# Side-chain swaps in an antibody against a ricin B lectin domain

The surface this antibody covers is mostly loops, with a short stretch of strand, on a ricin B lectin domain-containing protein from Pseudomonadota. It mixes glycines and small polar residues with aromatic rings and a lysine.

Target sequence: MARVFNITMGTGFALSINPKSQDIGGQLILNVLDPGSPLQQWQWLFMPGVQASFLYNPARNLCAAPKSVSQGAHIVLNPMSLEPHSANTFQVLGNVNAAVRPPADTNLNLNAFGNSWAAGTAVGLWSWSGGKANEVWTSTSA

Starting antibody Fv: VH: QVQLVQSGAEVKKPGASVKVSCKAFGYTFTTYFMHWVRQAPGQGLEWVGWIWPGLGATRYAQKFQGRVTMTRDTSISTAYMELSRLRSDDTAVYYCARNGKQPDGDFESWGQGTMVTVSS VL: DIQMTQSPSSVSASVGDRVTIACQASQYILSFLNWYQQRPGKAPQLLIYKASSLQSGVPSRFSGSGSGTDFTLTINSLQPEDFATYYCQQDHKGPFTFGGGTKLEIK

Folding the sequences together gives this model.
Amino acid sequence: MARVFNITMGTGFALSINPKSQDIGGQLILNVLDPGSPLQQWQWLFMPGVQASFLYNPARNLCAAPKSVSQGAHIVLNPMSLEPHSANTFQVLGNVNAAVRPPADTNLNLNAFGNSWAAGTAVGLWSWSGGKANEVWTSTSA
Amino acid sequence: QVQLVQSGAEVKKPGASVKVSCKAFGYTFTTYFMHWVRQAPGQGLEWVGWIWPGLGATRYAQKFQGRVTMTRDTSISTAYMELSRLRSDDTAVYYCARNGKQPDGDFESWGQGTMVTVSS
Amino acid sequence: DIQMTQSPSSVSASVGDRVTIACQASQYILSFLNWYQQRPGKAPQLLIYKASSLQSGVPSRFSGSGSGTDFTLTINSLQPEDFATYYCQQDHKGPFTFGGGTKLEIK
């Protein structure tokens, strides 16, 4: 089995499926870290031809993807079968305090909007600001 | 030439509510965060919260949660902050401020401030 | 929350002096530290962002330095219009917090 990670921001928060919206199109949120929660368990599934990975949730059999590759776009749940795969994958430049970037526009990265450290904070794409706490993520074994 | 113009001074009694406005000029209102910061007389600056006018999303400092509501009207490029159940220690100048070089950080542009006085 | 501590709380100086103001963060904030000037009766104005980058229109006598937890604002050759209160503020991790301020008074 591929390793399962929590995708953490700081020491107390993680990328999560929204408990109130767990199906296709559901917006992802920042939530209080709960390592055993299926909503916070992710796998990096590498696609060699694209040089990028799906961020896959095995409990829902869906992946994280930006709604569009643009500033301010929310991250939503998509089926992995949805094409093009470059729209449903991310480039990751390391596993500690790393940017998570859409292949189609690497000036954008995964961001907890407004630098808000609260459960329910929207997660989406925003321009890089130099590595502020709300735009760097750690893949932590769950 | 970014400009933020706030509503005028308010005098309120304890228990009342106040709603301060901030009209934005010279930029695309929906693409920047609008922050609210207050300053009690002779005191330092205190962050109250932000609104993102594009989607209306808000976040408030914990001490104001449940008493503050931030809204906007995008048709007139105006942000609002309403503070309820006012107390004498809410007496302060309330500023709106827009982020600048950083997407969600530095307060590059400020309104002129709105004095809110809460007295019995 | 990240606590920001400024020192001194006030300073008296003469026109032409060099003044330094310190700011310390309770946690590592890399270089995500801003400085504001507030003249009496006016709104704050951004002077320096990202620890050392001078905001457009700010005189070159102002400079910022530091990283991690310890930061300094320096005013070279103090002018009469520099009589104001100065605030540091971190924007590394929300909520965005301010230092307590340093009031600069002219002797």

Every structure and effect described here is computed, not measured. Numbering runs sequentially along each chain. Antibody residues carry VH or VL, and all others belong to the target. Each design is made from, and compared with, the template, meaning the best design so far.

## VH p.Phe33Leu / VL p.Gly94Asp

Problem: VH Phe33 rests against Gly114, and the VL Gly94 backbone hydrogen-bonds to Asn115. What do leucine and aspartate do here?

Solution: The pair is predicted to impair binding. No reliable pose emerges. The lost ring or crowding at the former glycine could be responsible.

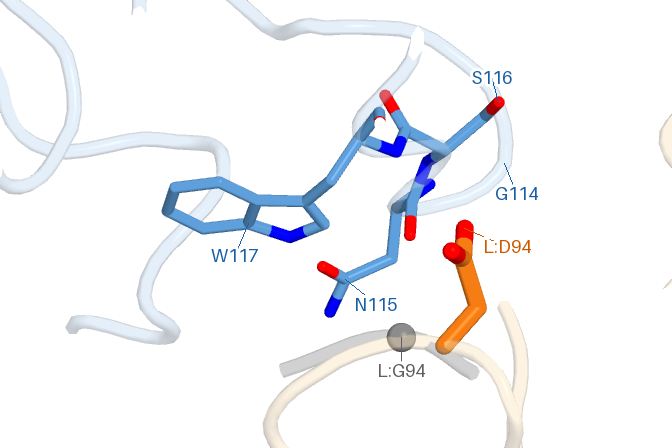
VL p.Gly94Asp is overlaid on the template's pose near target Gly114 to Trp117, with the old side chain gray, the new orange and the target blue. These views use one predicted model apiece and draw its polar contacts as dashes; some don't hold up in repeat predictions, and the text doesn't count them.

## VH p.Asp104Gln / VL p.Gly94Leu

Problem: VH Asp104 forms a salt bridge with Lys132, touches Gly114, and hydrogen-bonds to Asn134 and the Asn115 backbone. VL Gly94 also bonds to Asn115. How do glutamine and leucine compare?

Solution: They are predicted to impair binding, and the antibody's placement is uncertain. Glutamine cannot supply the charge, and leucine may not fit.

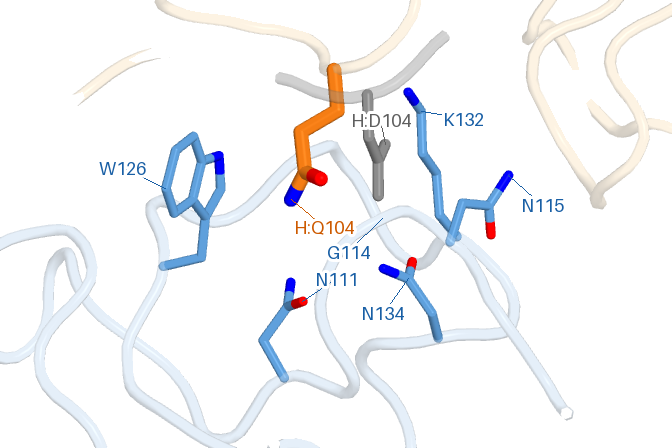
VH p.Asp104Gln is shown with target Gly114, Asn115, Lys132 and Asn134.

## VL p.His92Tyr / VL p.Lys93Thr

Problem: In CDR-L3, VL His92 lies against Lys132 and Ala133 and hydrogen-bonds to Asn115 and Ala133. VL Lys93 touches Trp117 and Ala133. What follows from tyrosine and threonine?

Solution: Impaired binding is predicted, without a dependable pose. A larger ring or a branched neighbour might disturb this loop's backbone hydrogen bonds.

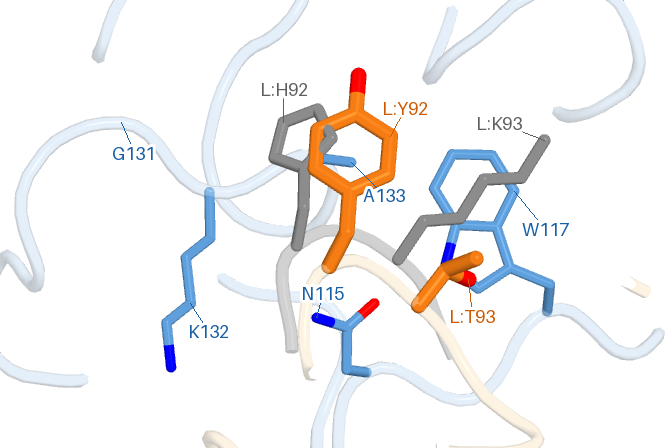
VL p.His92Tyr / VL p.Lys93Thr is overlaid on the template's pose near target Asn115, Trp117, Lys132 and Ala133.

## VH p.Gln102Asn / VL p.Leu30Val

Problem: VH Gln102 in CDR-H3 grazes Ser129 and Lys132, while VL Leu30 in CDR-L1 just reaches Gly131. What happens when both shorten?

Solution: This design is predicted to improve binding greatly and becomes the template. VH Asn102 skims Trp126 through Ser129, VL Val30 has no lasting contact, and VH Trp52 gains packing against Gly72. The loops may settle better, but these modest changes do not readily explain so large a gain.

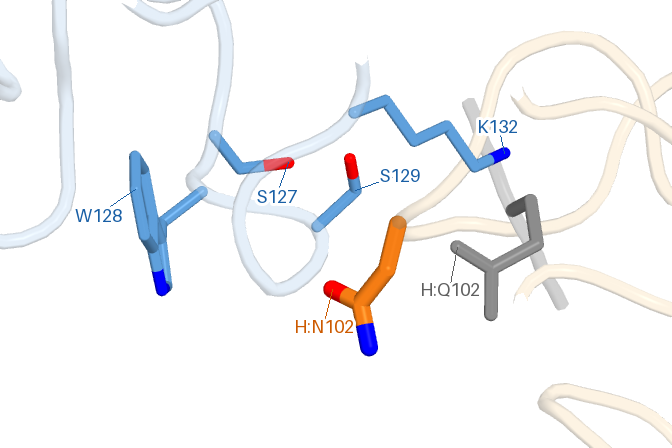
VH p.Gln102Asn appears beside target Ser127, Trp128, Ser129 and Lys132.

## VH p.Trp52Leu / VL p.Phe32Asn

Problem: VH Trp52 meets Gly72, Phe113 and Trp126, and VL Phe32 covers Gly130 through Lys132. How do leucine and asparagine fare?

Solution: Together they are predicted to impair binding severely. The pose is unresolved. Flat rings probably cover these glycine-rich surfaces better than smaller groups do.

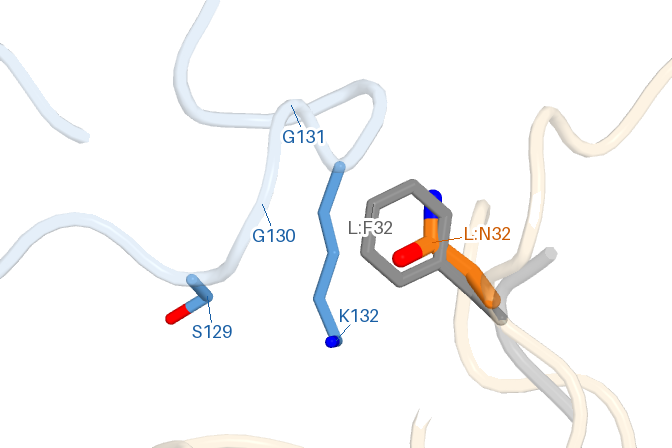
VL p.Phe32Asn is shown with target Ser129 to Lys132.

## VH p.Gly105Gln / VL p.Asp91Tyr

Problem: VH Gly105 has no stable target contact. VL Asp91 forms a salt bridge with Lys132, and its backbone bonds to Asn115. What do glutamine and tyrosine change?

Solution: Predicted binding is greatly impaired, with no trustworthy pose. Lys132 loses a charge partner, and either larger side chain could crowd the CDR3 loops.

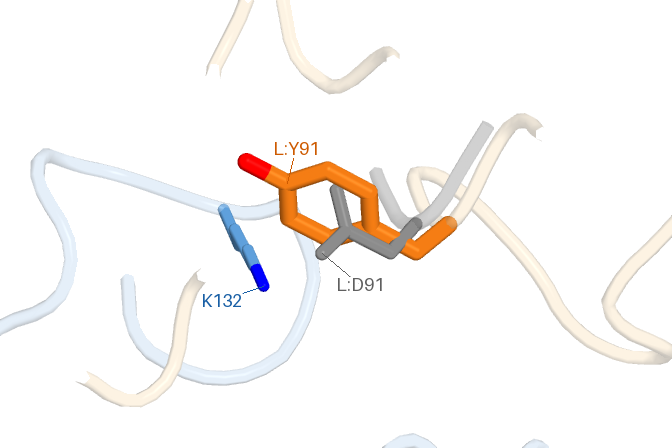
VL p.Asp91Tyr is overlaid on the template's pose beside target Lys132.

## VH p.Phe33Met / VL p.Phe32Leu

Problem: VH Phe33 contacts Gly114 and Trp126, while VL Phe32 lies along Gly130 through Lys132. What if methionine and leucine replace the rings?

Solution: The swaps are predicted to impair binding sharply. New contacts cannot be assigned, but hydrophobicity alone seems insufficient at one or both positions.

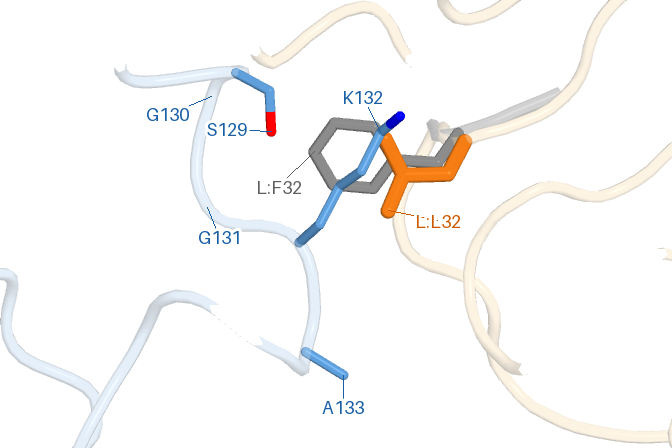
VL p.Phe32Leu is overlaid on the template's pose near target Ser129 to Ala133.

## VH p.Leu55Glu / VL p.Val30Leu

Problem: VH Leu55 in CDR-H2 leans on His74, and VL Val30 makes no regular contact. What comes of glutamate and a restored leucine?

Solution: The combination is predicted to improve binding and becomes the template. VH Glu55 keeps the packing and adds a hydrogen bond to His74, while VL Leu30 brushes Gly131. A carboxylate suits histidine's ring NH, although neither swap is tested alone.

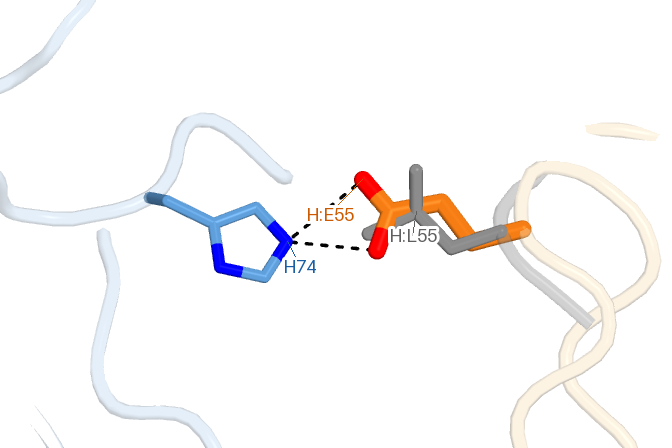
VH p.Leu55Glu appears beside target His74.

## VH p.Asn102Ile / VH p.Asp104Asn

Problem: VH Asn102 now lightly touches Ser129 and Lys132, and VH Asp104 pairs with the Lys132 charge. How do isoleucine and asparagine compare?

Solution: They are predicted to impair binding greatly. VH Ile102 grazes Ser127 and Trp128. VH Asn104 hydrogen-bonds to Ser129 and touches Lys132, and VL Gly94 gains a backbone-to-backbone bond with Asn115. These contacts may not repay the lost salt bridge, though isoleucine could also contribute.

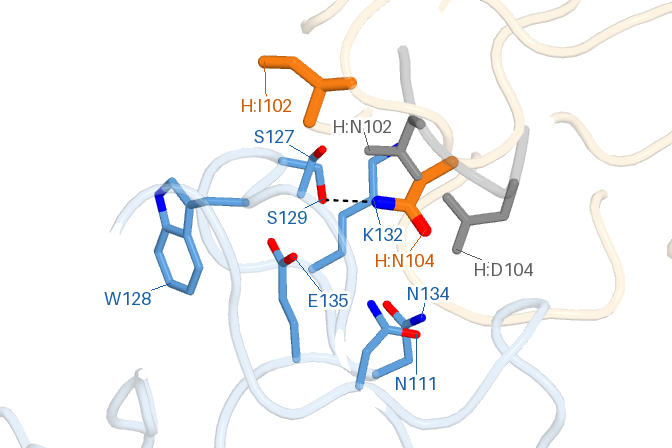
VH p.Asn102Ile / VH p.Asp104Asn is shown with target Ser127, Trp128, Ser129 and Lys132.

## VH p.Phe33Asp / VH p.Pro103Asp

Problem: VH Phe33 sits against Phe113, Gly114 and Trp126, and VH Pro103 also meets Trp126. What do two aspartates do?

Solution: A large impairment of binding is predicted, and no pose is convincing. Charges probably suit this aromatic patch poorly, and losing proline may loosen CDR-H3.

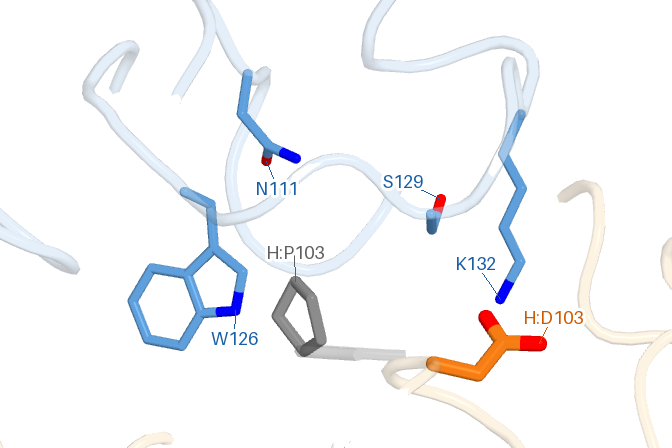
VH p.Pro103Asp is overlaid on the template's pose near target Asn111, Trp126, Ser129 and Lys132.

## VH p.Glu55Asn

Problem: VH Glu55 touches and hydrogen-bonds to His74. How does asparagine behave there?

Solution: This single swap is predicted to impair binding severely. VH Asn55 has no steady contact, VH Phe33 loses Trp126, and VH Trp52 loses Phe113. Glutamate's reach, charge or both may help seat the neighbouring rings.

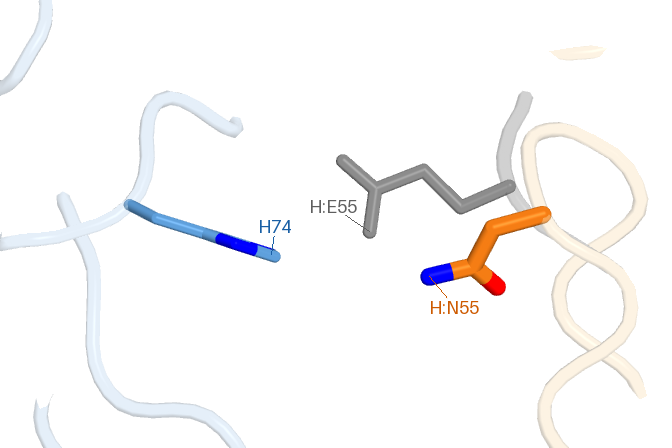
VH p.Glu55Asn appears beside target His74.

## VH p.Asn102Asp

Problem: VH Asn102 only skims Ser129 and Lys132. What does a negative charge do here?

Solution: Predicted binding is essentially unchanged, and the template stays. VH Asp102 makes no persistent contact, suggesting that this peripheral position accepts either short polar side chain.

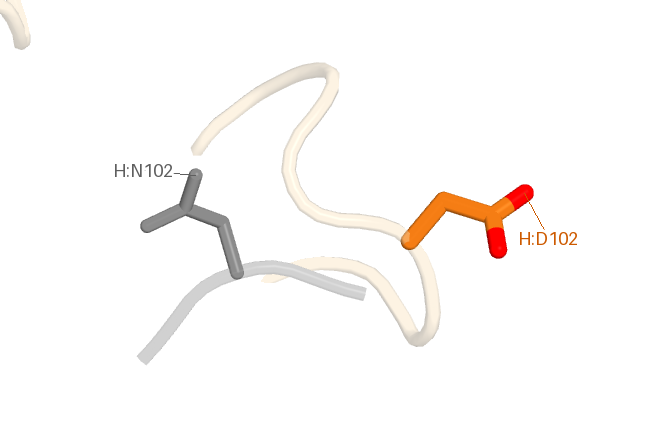
VH p.Asn102Asp is shown with the template overlaid on the new pose and no target residue close enough to draw.

## VH p.Phe33Tyr / VH p.Asp104Arg

Problem: VH Phe33 contacts Phe113, Gly114 and Trp126, and VH Asp104 bridges to Lys132. What follows from tyrosine and arginine?

Solution: The design is predicted to impair binding heavily and yields no reliable pose. Arginine could repel Lys132, but a cost from tyrosine's hydroxyl cannot be excluded.

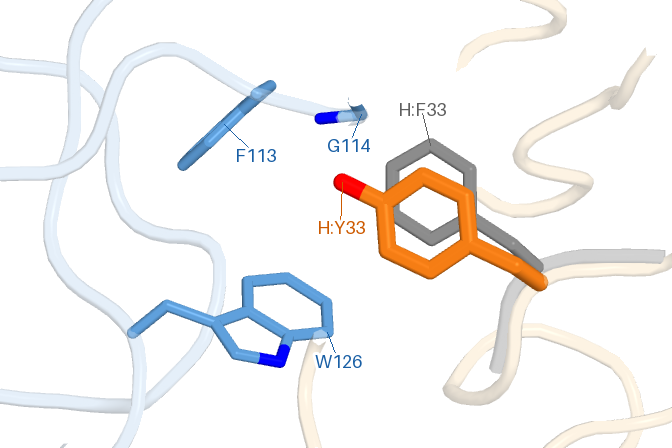
VH p.Phe33Tyr is overlaid on the template's pose near target Phe113, Gly114 and Trp126.

## VH p.Arg59Phe / VL p.Phe96Leu

Problem: VH Arg59 touches and hydrogen-bonds to Ser116, while VL Phe96 rests on Asn115. How do phenylalanine and leucine fare?

Solution: Binding is predicted to be greatly impaired. VH Phe59 meets Ser116 without the hydrogen bond, and VL Leu96 loses steady contact with the target. Either swap could be responsible.

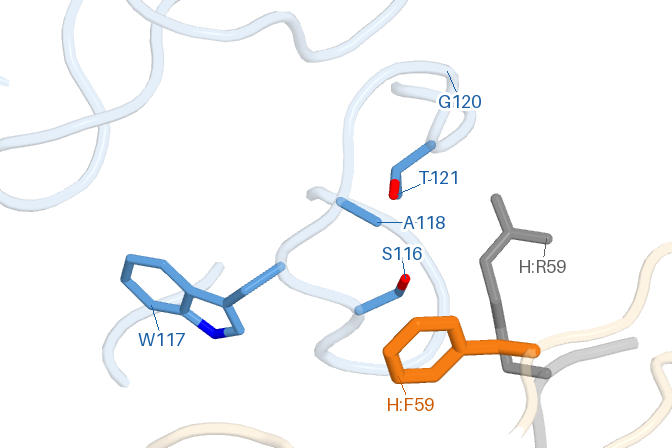
VH p.Arg59Phe is shown with target Ser116, Trp117, Ala118, Gly120 and Thr121.

## VH p.Arg59Ala

Problem: VH Arg59, in CDR-H2, has its packing and hydrogen bond with Ser116. What happens with alanine?

Solution: The swap is predicted to improve binding and is kept. VH Ala59 scarcely reaches Ser116, so contacts do not explain the gain, though shedding bulk or charge may help. Since the hydrogen bond is dispensable, the preceding design probably suffers from the VH Phe59 ring, the loss of VL Phe96, or both.

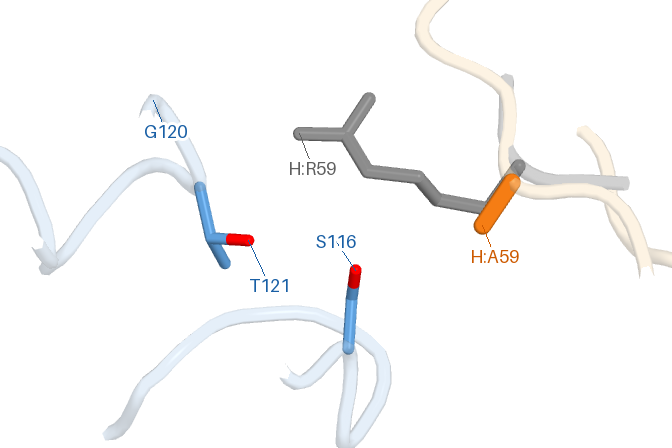
VH p.Arg59Ala appears beside target Ser116, Gly120 and Thr121.

## VH p.Leu55Glu / VH p.Arg59Ala / VH p.Gln102Asn

The best design overall carries these swaps, with VL back at its starting sequence. It is predicted to improve binding greatly over the start, and its modelled interface is confident.

Final sequence: VH: QVQLVQSGAEVKKPGASVKVSCKAFGYTFTTYFMHWVRQAPGQGLEWVGWIWPGEGATAYAQKFQGRVTMTRDTSISTAYMELSRLRSDDTAVYYCARNGKNPDGDFESWGQGTMVTVSS VL: DIQMTQSPSSVSASVGDRVTIACQASQYILSFLNWYQQRPGKAPQLLIYKASSLQSGVPSRFSGSGSGTDFTLTINSLQPEDFATYYCQQDHKGPFTFGGGTKLEIK

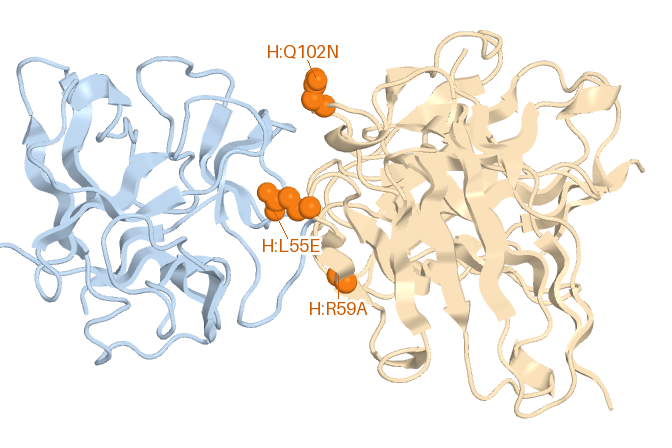
The whole final complex shows the target in pale blue, the antibody in pale orange and side chains differing from the start as orange spheres.

## What this target wants

The predictions favor aromatic side chains at VH 33, 50 and 52, across Gly72, Phe113, Gly114 and Trp126. They also favor phenylalanine at VL 32, over Gly130 through Lys132, and at VL 96, against Asn115. VL His92, VL Lys93 and VL Gly94 together hold Asn115, Trp117 and Ala133, partly through backbone bonds.

Acids are favored at VH 55, facing His74, and VL 91, facing Lys132. VH Asp104 also seems worth keeping, although its salt bridge is not among the final design's steady contacts. VH 59 does best with alanine, and VH 102 with a short polar residue.

The predictions argue against removing the rings, neutralizing or reversing those acids, or enlarging VL Gly94. Most of these cautions rest on paired swaps, so each position's share remains uncertain.